# Reshaping a minibinder against an ASCH domain protein

Our target was an ASCH domain-containing protein from Bacillota, possibly a single domain of it. The site combined helices bearing aromatic and aliphatic side chains with strands, loops and many acidic residues.

Here is the target: MKISEFWQGFKKEYAIETDSYAAYAFGVDEDELAQLVLSGKKTATSSLYLAYEFENEPLPQVGAYNMILDSQEQPVCITQTKKVYLCPYNEITAEFAKKEGEGDLSLHYWQVVHEAFFQSVCHEMGTKFSPEMLVVCEEFVCLYPKSFPR

And here is the 70-residue minibinder we began with: EYRIFGFYDPRSFIRRLMIRKDLFKLVLRLRQQGASTEEIIAAVEKKLQKFKGYKNYDRILRRFERIIRQ

Here is the predicted structure of the unmutated complex.
């Protein structure tokens, strides 16, 4: 199914007036991660606040729609952003790590992945990562398709 | 008008960053499974293969090779 056709189905079912959305696939394990979002096991993502400033990009917006694609770029589900907040890296909680929904769901797994990721992002910006740096925390819900087992 | 595909969408800055995070998750998983440095580099290259020929392909791959060897 085309991205535009999947979006039109969502618009009709939810009486959505906008055509404003982003569409993307995850970079690795695309099918597995898309299924985690579809099933409601993954309800958060995170990134480095300084990267938004460096690129002069707006933060994620509450109410925004995202279409998650699989490894063949086929639409799997549509999410809506519900919360956006800033939190120092060293204050990220085990509860948030569980919402990000990856690996063994532990804070330790989250920390190993995100320290490496944020260090790489900082390196590209010509700066050093530090644990006090702000993380952009985005929480979302899967809205479409409806009636997905929970 | 289907350039809005995956992590090279120029209108989706945050999604470009997520590619890198997802590659670190692959590296971590393969290390935990006992893969060698060269096996991990090959796996990253395989995941990036669909972007071979894009302007940033070689830069991203070389960056990950350096990170994995450290």
């Amino acid at each position: 199914m085309k991205i535009s056709e999947f979006w039109q189905g969502f618009k009709k079912e939810y009486a959505i007036e906008t055509d404003s959305y982003a569409a993307y696939a995850f970079g690795v394990d695309e099918d597995e991660l898309a299924q985690l979002v579809l099933s409601g096991k993954k309800t958060a993502t995170s990134s480095l606040y300084l990267a938004y400033e460096f690129e002069n990009e707006p933060l994620p917006q509450v109410g925004a729609y995202n279409m998650i694609l699989d490894s063949q770029e086929q639409p799997v589900c549509i999410t809506q952003t519900k919360k956006v907040y800033l939190c120092p890296y060293n204050e990220i909680t085990a509860e948030f790590a569980k919402k990000e929904g990856e690996g063994d769901l532990s804070l330790h797994y989250w920390q190993v992945v995100h320290e490496a990721f944020f260090q790489s992002v900082c390196h590209e910006m010509g700066t050093k990562f530090s644990p006090e740096m702000l993380v952009v925390c985005e929480e979302f819900v899967c809205l479409y398709p409806k009636s997905f087992p929970r | 008008e289907y350039r809005i595909f995956g992590f090279y969408d120029p209108r989706s800055f945050i999604r470009r960053l997520m590619i890198r995070k997802d590659l670190f998750k692959l590296v971590l998983r393969l290390r935990q499974q006992g893969a060698s440095t060269e096996e991990i580099i090959a796996a990253v290259e395989k995941k990036l293969q669909k972007f071979k020929g894009y302007k940033n392909y070689d830069r991203i791959l070389r960056r990950f090779e350096r990170i994995i060897r450290q």

Nothing was measured in the laboratory; both structures and binding effects were computational predictions. Each mutant was made from, and compared with, the best design so far, which I'll call the baseline.

## F to H at position 24, K to Q at position 25

With F to H at position 24 and K to Q at position 25, predicted binding trailed the baseline's. In the binder's first helix, F24 had rested against target A116, F117 and S120, while K25 formed a salt bridge with target E102. The mutant could not be placed reliably, so neither replacement could be singled out. We kept neither.

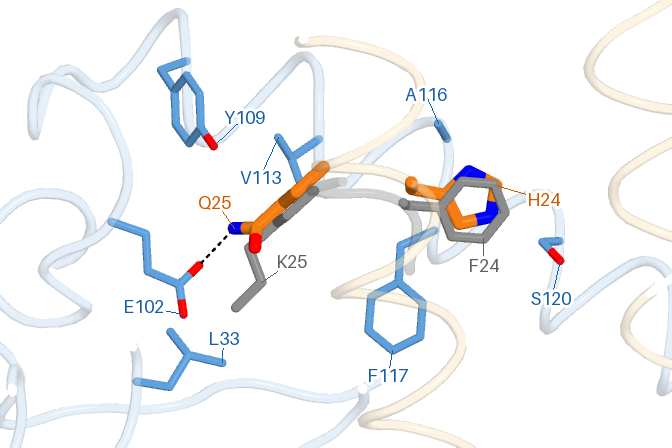
Replacements F to H at position 24 and K to Q at position 25, old side chains gray and new ones orange, with target residues including E102 and F117 in blue. Each close-up shows one of several predicted models, with close polar atoms joined by dashes; the text goes by what most predictions agree on, which may be fewer bonds.

## F to M at position 5, K to H at position 25

With F to M at position 5 and K to H at position 25, binding was expected to increase. Binder M5, in a loop, paired its backbone with target A23, where F5 had made no lasting contact. H25 traded the salt bridge for packing and a hydrogen bond with target Y109. The pose also shifted, so credit could not be divided. This became the baseline.

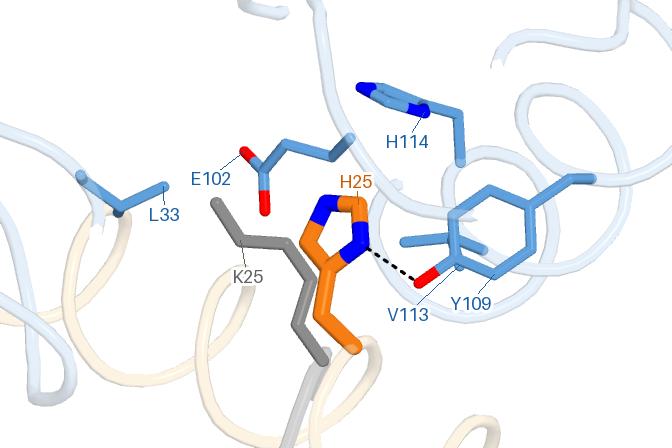
K to H at position 25, with target E102, Y109 and V113.

## D to N at position 9

For D to N at position 9, the prediction was that binding held. Neither side chain in this binder loop engaged the target steadily, which probably made its charge unimportant. We retained D9.

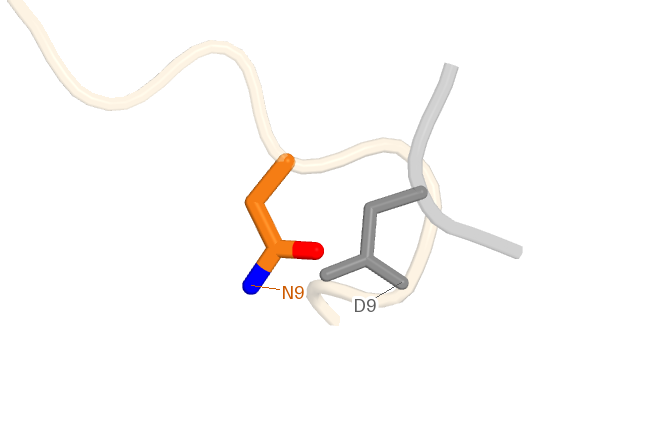
D to N at position 9, with the old binder laid onto the new pose and no target residue nearby.

## I to P at position 14, L to H at position 17

The computed outcome for I to P at position 14 with L to H at position 17 was a wash. Proline gave up isoleucine's contact with target E57, while histidine lay against target F117 and V121 as leucine had. The first helix apparently tolerated the pair, but the baseline stood.

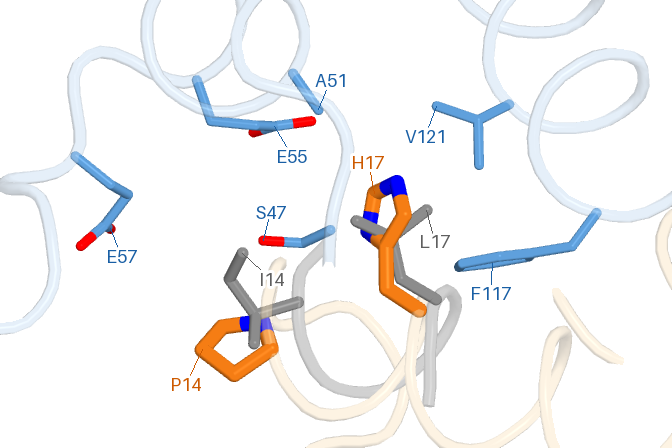
I to P at position 14 and L to H at position 17, with target E57, F117 and V121.

## F to Y at position 7, R to L at position 20, H to Y at position 25

Against the baseline, F to Y at position 7, R to L at position 20 and H to Y at position 25 together ranked higher for predicted binding. Binder Y7 kept target A25 and exchanged E73 for G27. L20 stayed on target F117, without arginine's salt bridge to E124. Y25 lost the hydrogen bond to target Y109 but extended its packing to H114. Better packing may have outweighed those polar losses. All three were carried forward.

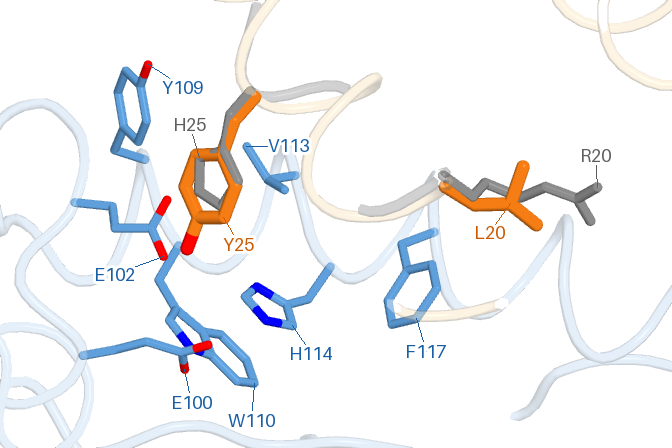
H to Y at position 25 and R to L at position 20, with target Y109, H114 and F117.

## Y to N at position 25

With Y to N at position 25, modelled binding fell far behind the baseline's. Asparagine hydrogen-bonded to target E102 but no longer reached Y109 or H114, and the binder's N terminus lost backbone bonds. A small amide seemed a poor substitute for a broad ring, and Y25 stayed.

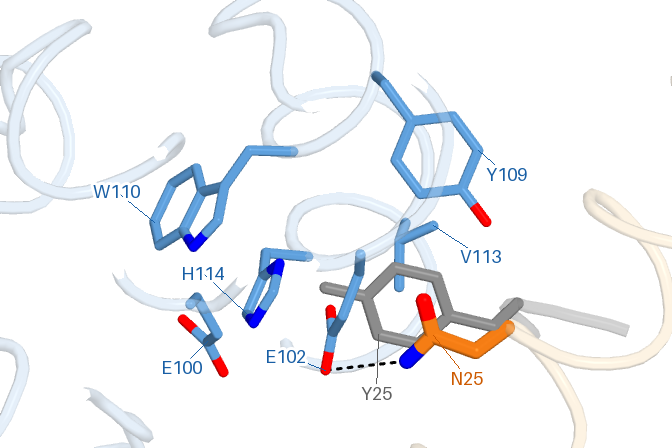
Y to N at position 25, with target E102, Y109 and H114.

## F to W at position 13, L to A at position 20

After F to W at position 13 and L to A at position 20, binding was expected to decrease. Tryptophan kept phenylalanine's target partners, A51, F54, E55 and M125, and alanine still touched target F117. N-terminal backbone bonds disappeared, but the local contacts did not explain the loss. We dropped both.

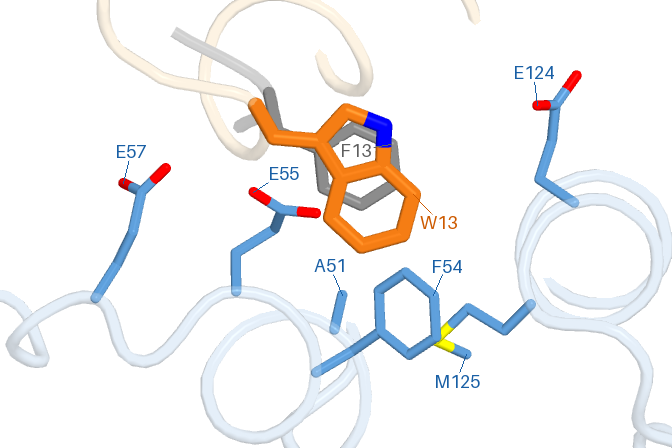
F to W at position 13, with target A51, F54, E55 and M125.

## Y to A at position 8, K to S at position 21, D to N at position 22

Next came Y to A at position 8, K to S at position 21 and D to N at position 22: predicted binding worsened sharply. No dependable pose emerged. Binder Y8 had only grazed target E73, and D22 had touched V28. K21, however, had formed a salt bridge with target E100 and hydrogen bonds with S46 and H114, making its removal the leading suspect. The baseline remained.

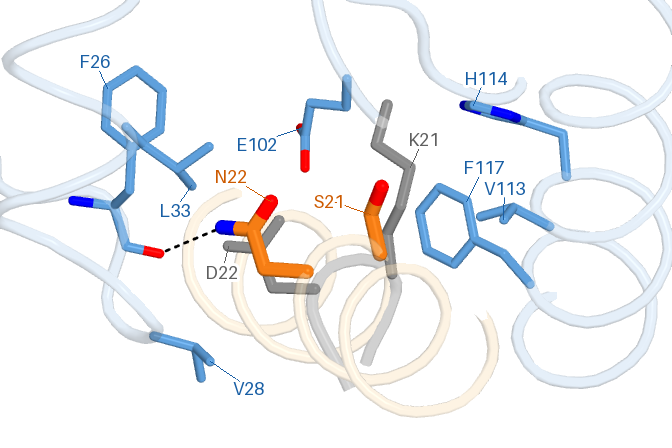
K to S at position 21 and D to N at position 22, with target V28, E102 and H114.

## K to Y at position 21

The computed outcome for K to Y at position 21 was a large loss, again without a trustworthy pose. This mutant isolated the lysine. Its slender chain had run past target F117 to deliver a positive charge to E100, something a bulky, neutral ring presumably could not imitate. We kept K21.

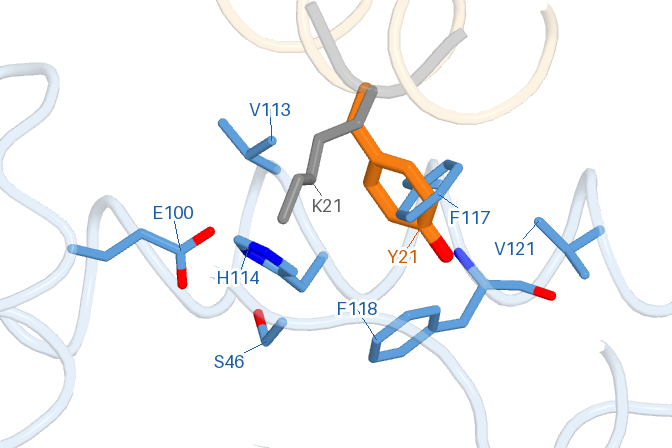
K to Y at position 21, laid onto the earlier design's pose, with target S46, E100, H114 and F117.

## Y to F at position 8, R to L at position 15, L to N at position 17

Y to F at position 8, R to L at position 15 and L to N at position 17 together ranked below the baseline for predicted binding. Binder F8 made no stable contact, and L15 lost arginine's packing against target Y24. N17 put a polar amide against target F117 and V121, a plausible cost, though not an isolated one. None was kept.

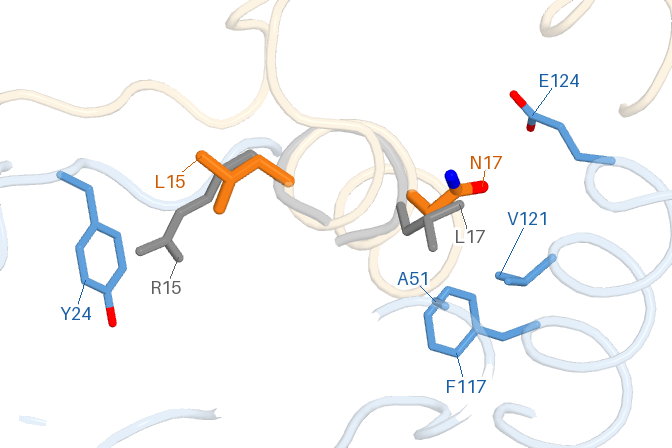
R to L at position 15 and L to N at position 17, with target Y24, F117 and V121.

## Y to L at position 7, Q to E at position 32

With Y to L at position 7 and Q to E at position 32, modelled binding resembled the baseline's. Leucine let go of target A25 and G27, while glutamate preserved glutamine's contact with target Y109. N-terminal backbone bonds vanished here too, suggesting that their loss alone did not explain earlier setbacks. The baseline was unchanged.

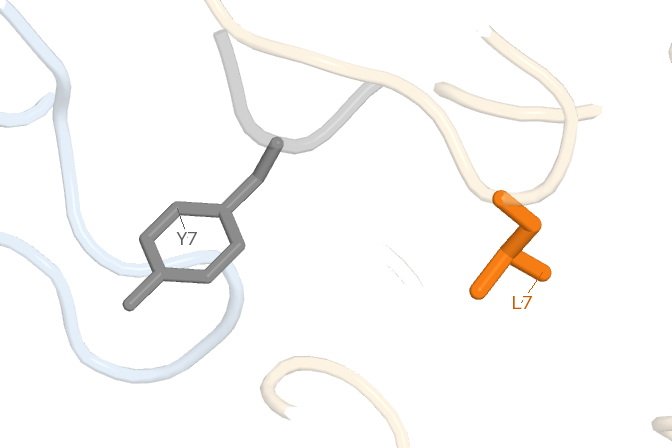
Y to L at position 7, with the old binder laid onto the new pose and no target residue close enough to draw.

## F to H at position 24

With F to H at position 24 alone, binding was expected to rise. Histidine kept a ring against target A116 and F117 while adding hydrogen bonds to S120 and the A116 backbone, which likely suited this partly polar patch. That cast suspicion on glutamine at binder position 25 in our first mutant, although the surrounding sequence had since changed. H24 joined the baseline.

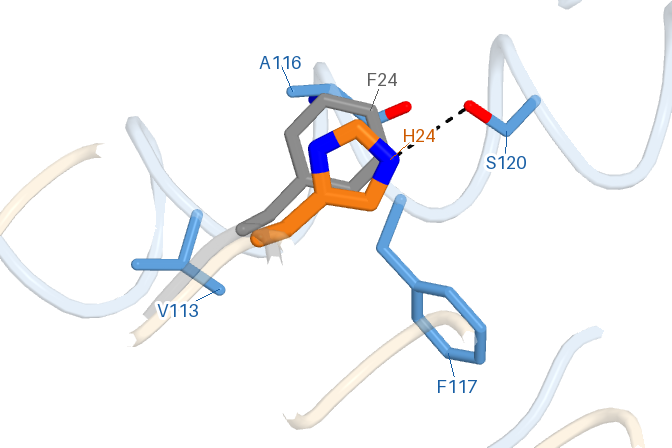
F to H at position 24, with target A116, F117 and S120.

## H to I at position 24

For H to I at position 24, the prediction was that binding worsened. Isoleucine nestled against target V113, A116 and F117 but could not supply histidine's hydrogen bonds. As with phenylalanine, nonpolar packing alone seemed to offer less, so H24 stayed.

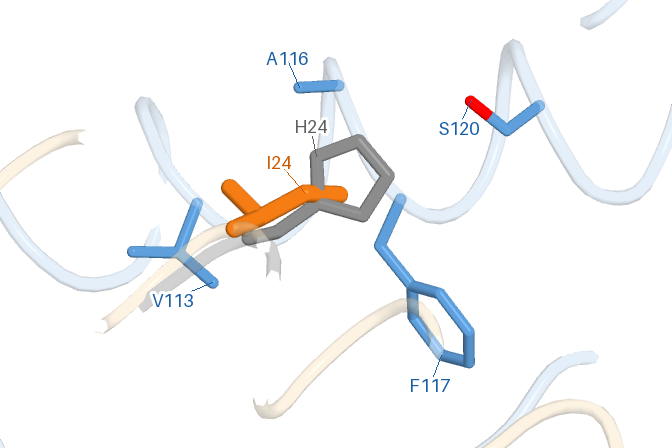
H to I at position 24, with target V113, A116, F117 and S120.

## L to H at position 28

The computed outcome for L to H at position 28 was a gain. Both side chains met target Y109, V112 and V113, while binder H24, a helical turn away, gained packing against target S120. Perhaps the flat ring fitted better, though the contacts gave little explanation. This mutant became the baseline.

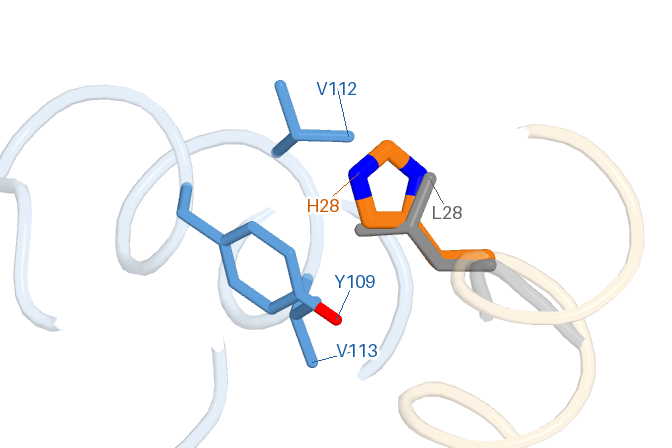
L to H at position 28, with target Y109, V112 and V113.

## I to H at position 19

Set against the baseline, I to H at position 19 ranked far lower for predicted binding. Isoleucine had covered target loop residues G27 and V28; histidine touched only G27. The pose shifted, and binder R15 lost its hydrogen bond to the target F26 backbone. Branched, nonpolar packing may have steadied the helix against this loop. We retained I19.

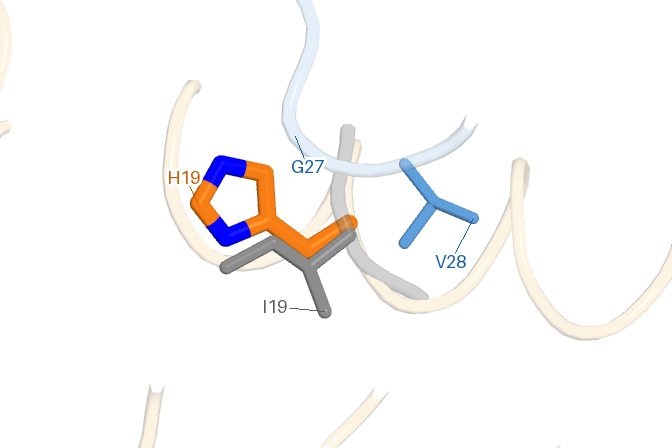
I to H at position 19, with target G27 and V28.

## D to Q at position 22, R to T at position 63

With D to Q at position 22 and R to T at position 63, modelled binding was much like the baseline's. Aspartate had hydrogen-bonded to the target backbone at G27, V28 and D29, but sat near negatively charged E102. Glutamine instead bonded to E102 and touched V28 and L33. In the binder's third helix, threonine lost arginine's contact with target H123 and merely brushed E124. Neither was adopted.

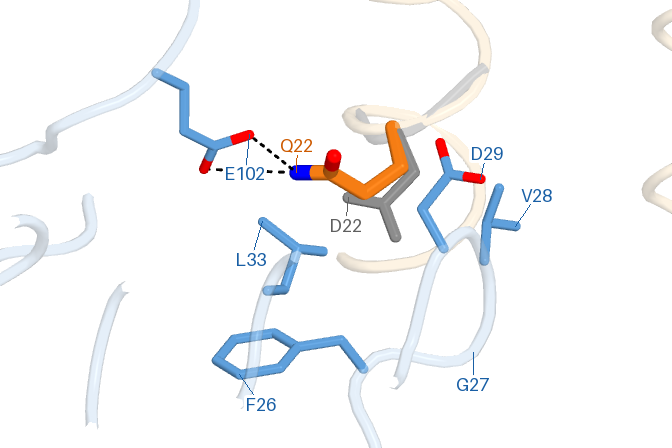
D to Q at position 22, with target G27, V28, D29 and E102.

## Y to K at position 8

With Y to K at position 8, binding was expected to stay level. Tyrosine had leaned on target L69 and E73, whereas lysine found no steady partner, so those contacts appeared dispensable. The baseline kept Y8.

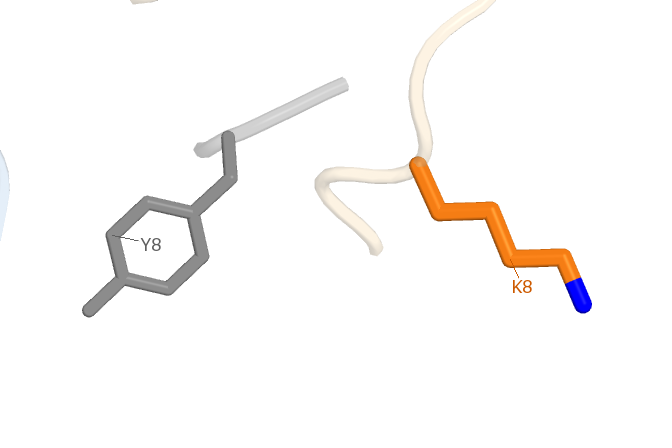
Y to K at position 8, with the old binder laid onto the new pose and no target residue within drawing range.

## D to Q at position 22

Then came D to Q at position 22 by itself: predicted binding held. Glutamine again exchanged hydrogen bonds to the target loop for one to E102, and relief of charge repulsion may have balanced the loss. The similar result with threonine at binder position 63 suggested that R63 contributed little. D22 remained.

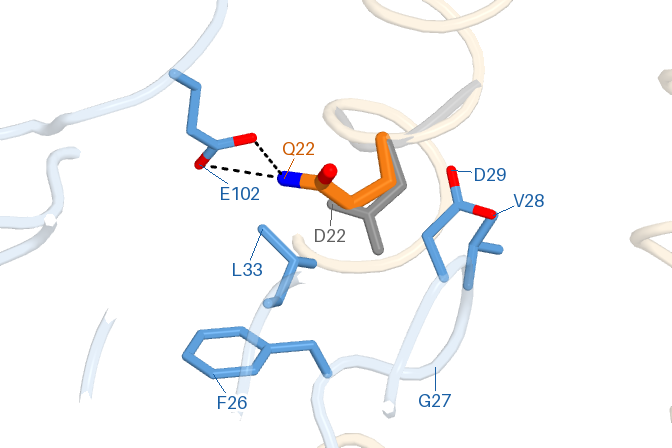
D to Q at position 22, with target V28, L33 and E102.

## What the predictions favored

The best design was the mutant that introduced H28. It carried M5, Y7, L20, H24, Y25 and H28, had a confidently modelled interface, and ranked far above the start for predicted binding.

Here is its sequence: EYRIMGYYDPRSFIRRLMILKDLHYLVHRLRQQGASTEEIIAAVEKKLQKFKGYKNYDRILRRFERIIRQ

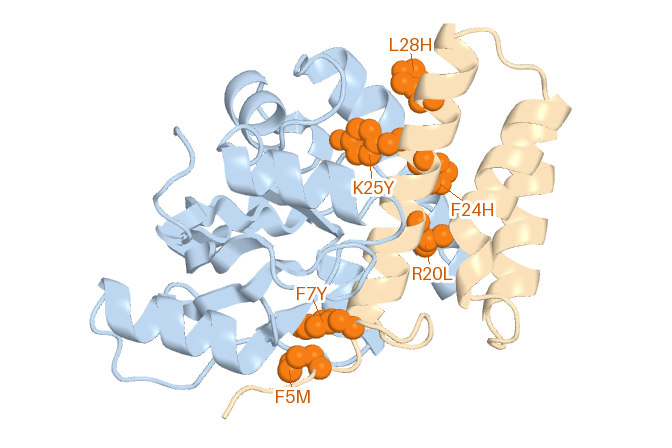
The whole final complex, target pale blue and binder pale orange, with side chains that differ from the start as orange spheres.

So what did this target want? The predictions favored an interface carried by the binder's first helix. Lysine at 21 reached target E100, S46 and H114; tyrosine at 25 spread across target Y109, V113 and H114; and nonpolar isoleucine at 19 covered target G27 and V28. Histidine was preferred at 24, where it combined packing with hydrogen bonds, and over leucine at 28. M5, Y7 and L20 arrived alongside other replacements, so their individual value remained uncertain.

Binder positions 8, 9 and 22 tolerated the single replacements tried. The predictions argued against a purely nonpolar side chain at 24 and, most strongly, against histidine at 19, a small amide at 25, or giving up the lysine at 21.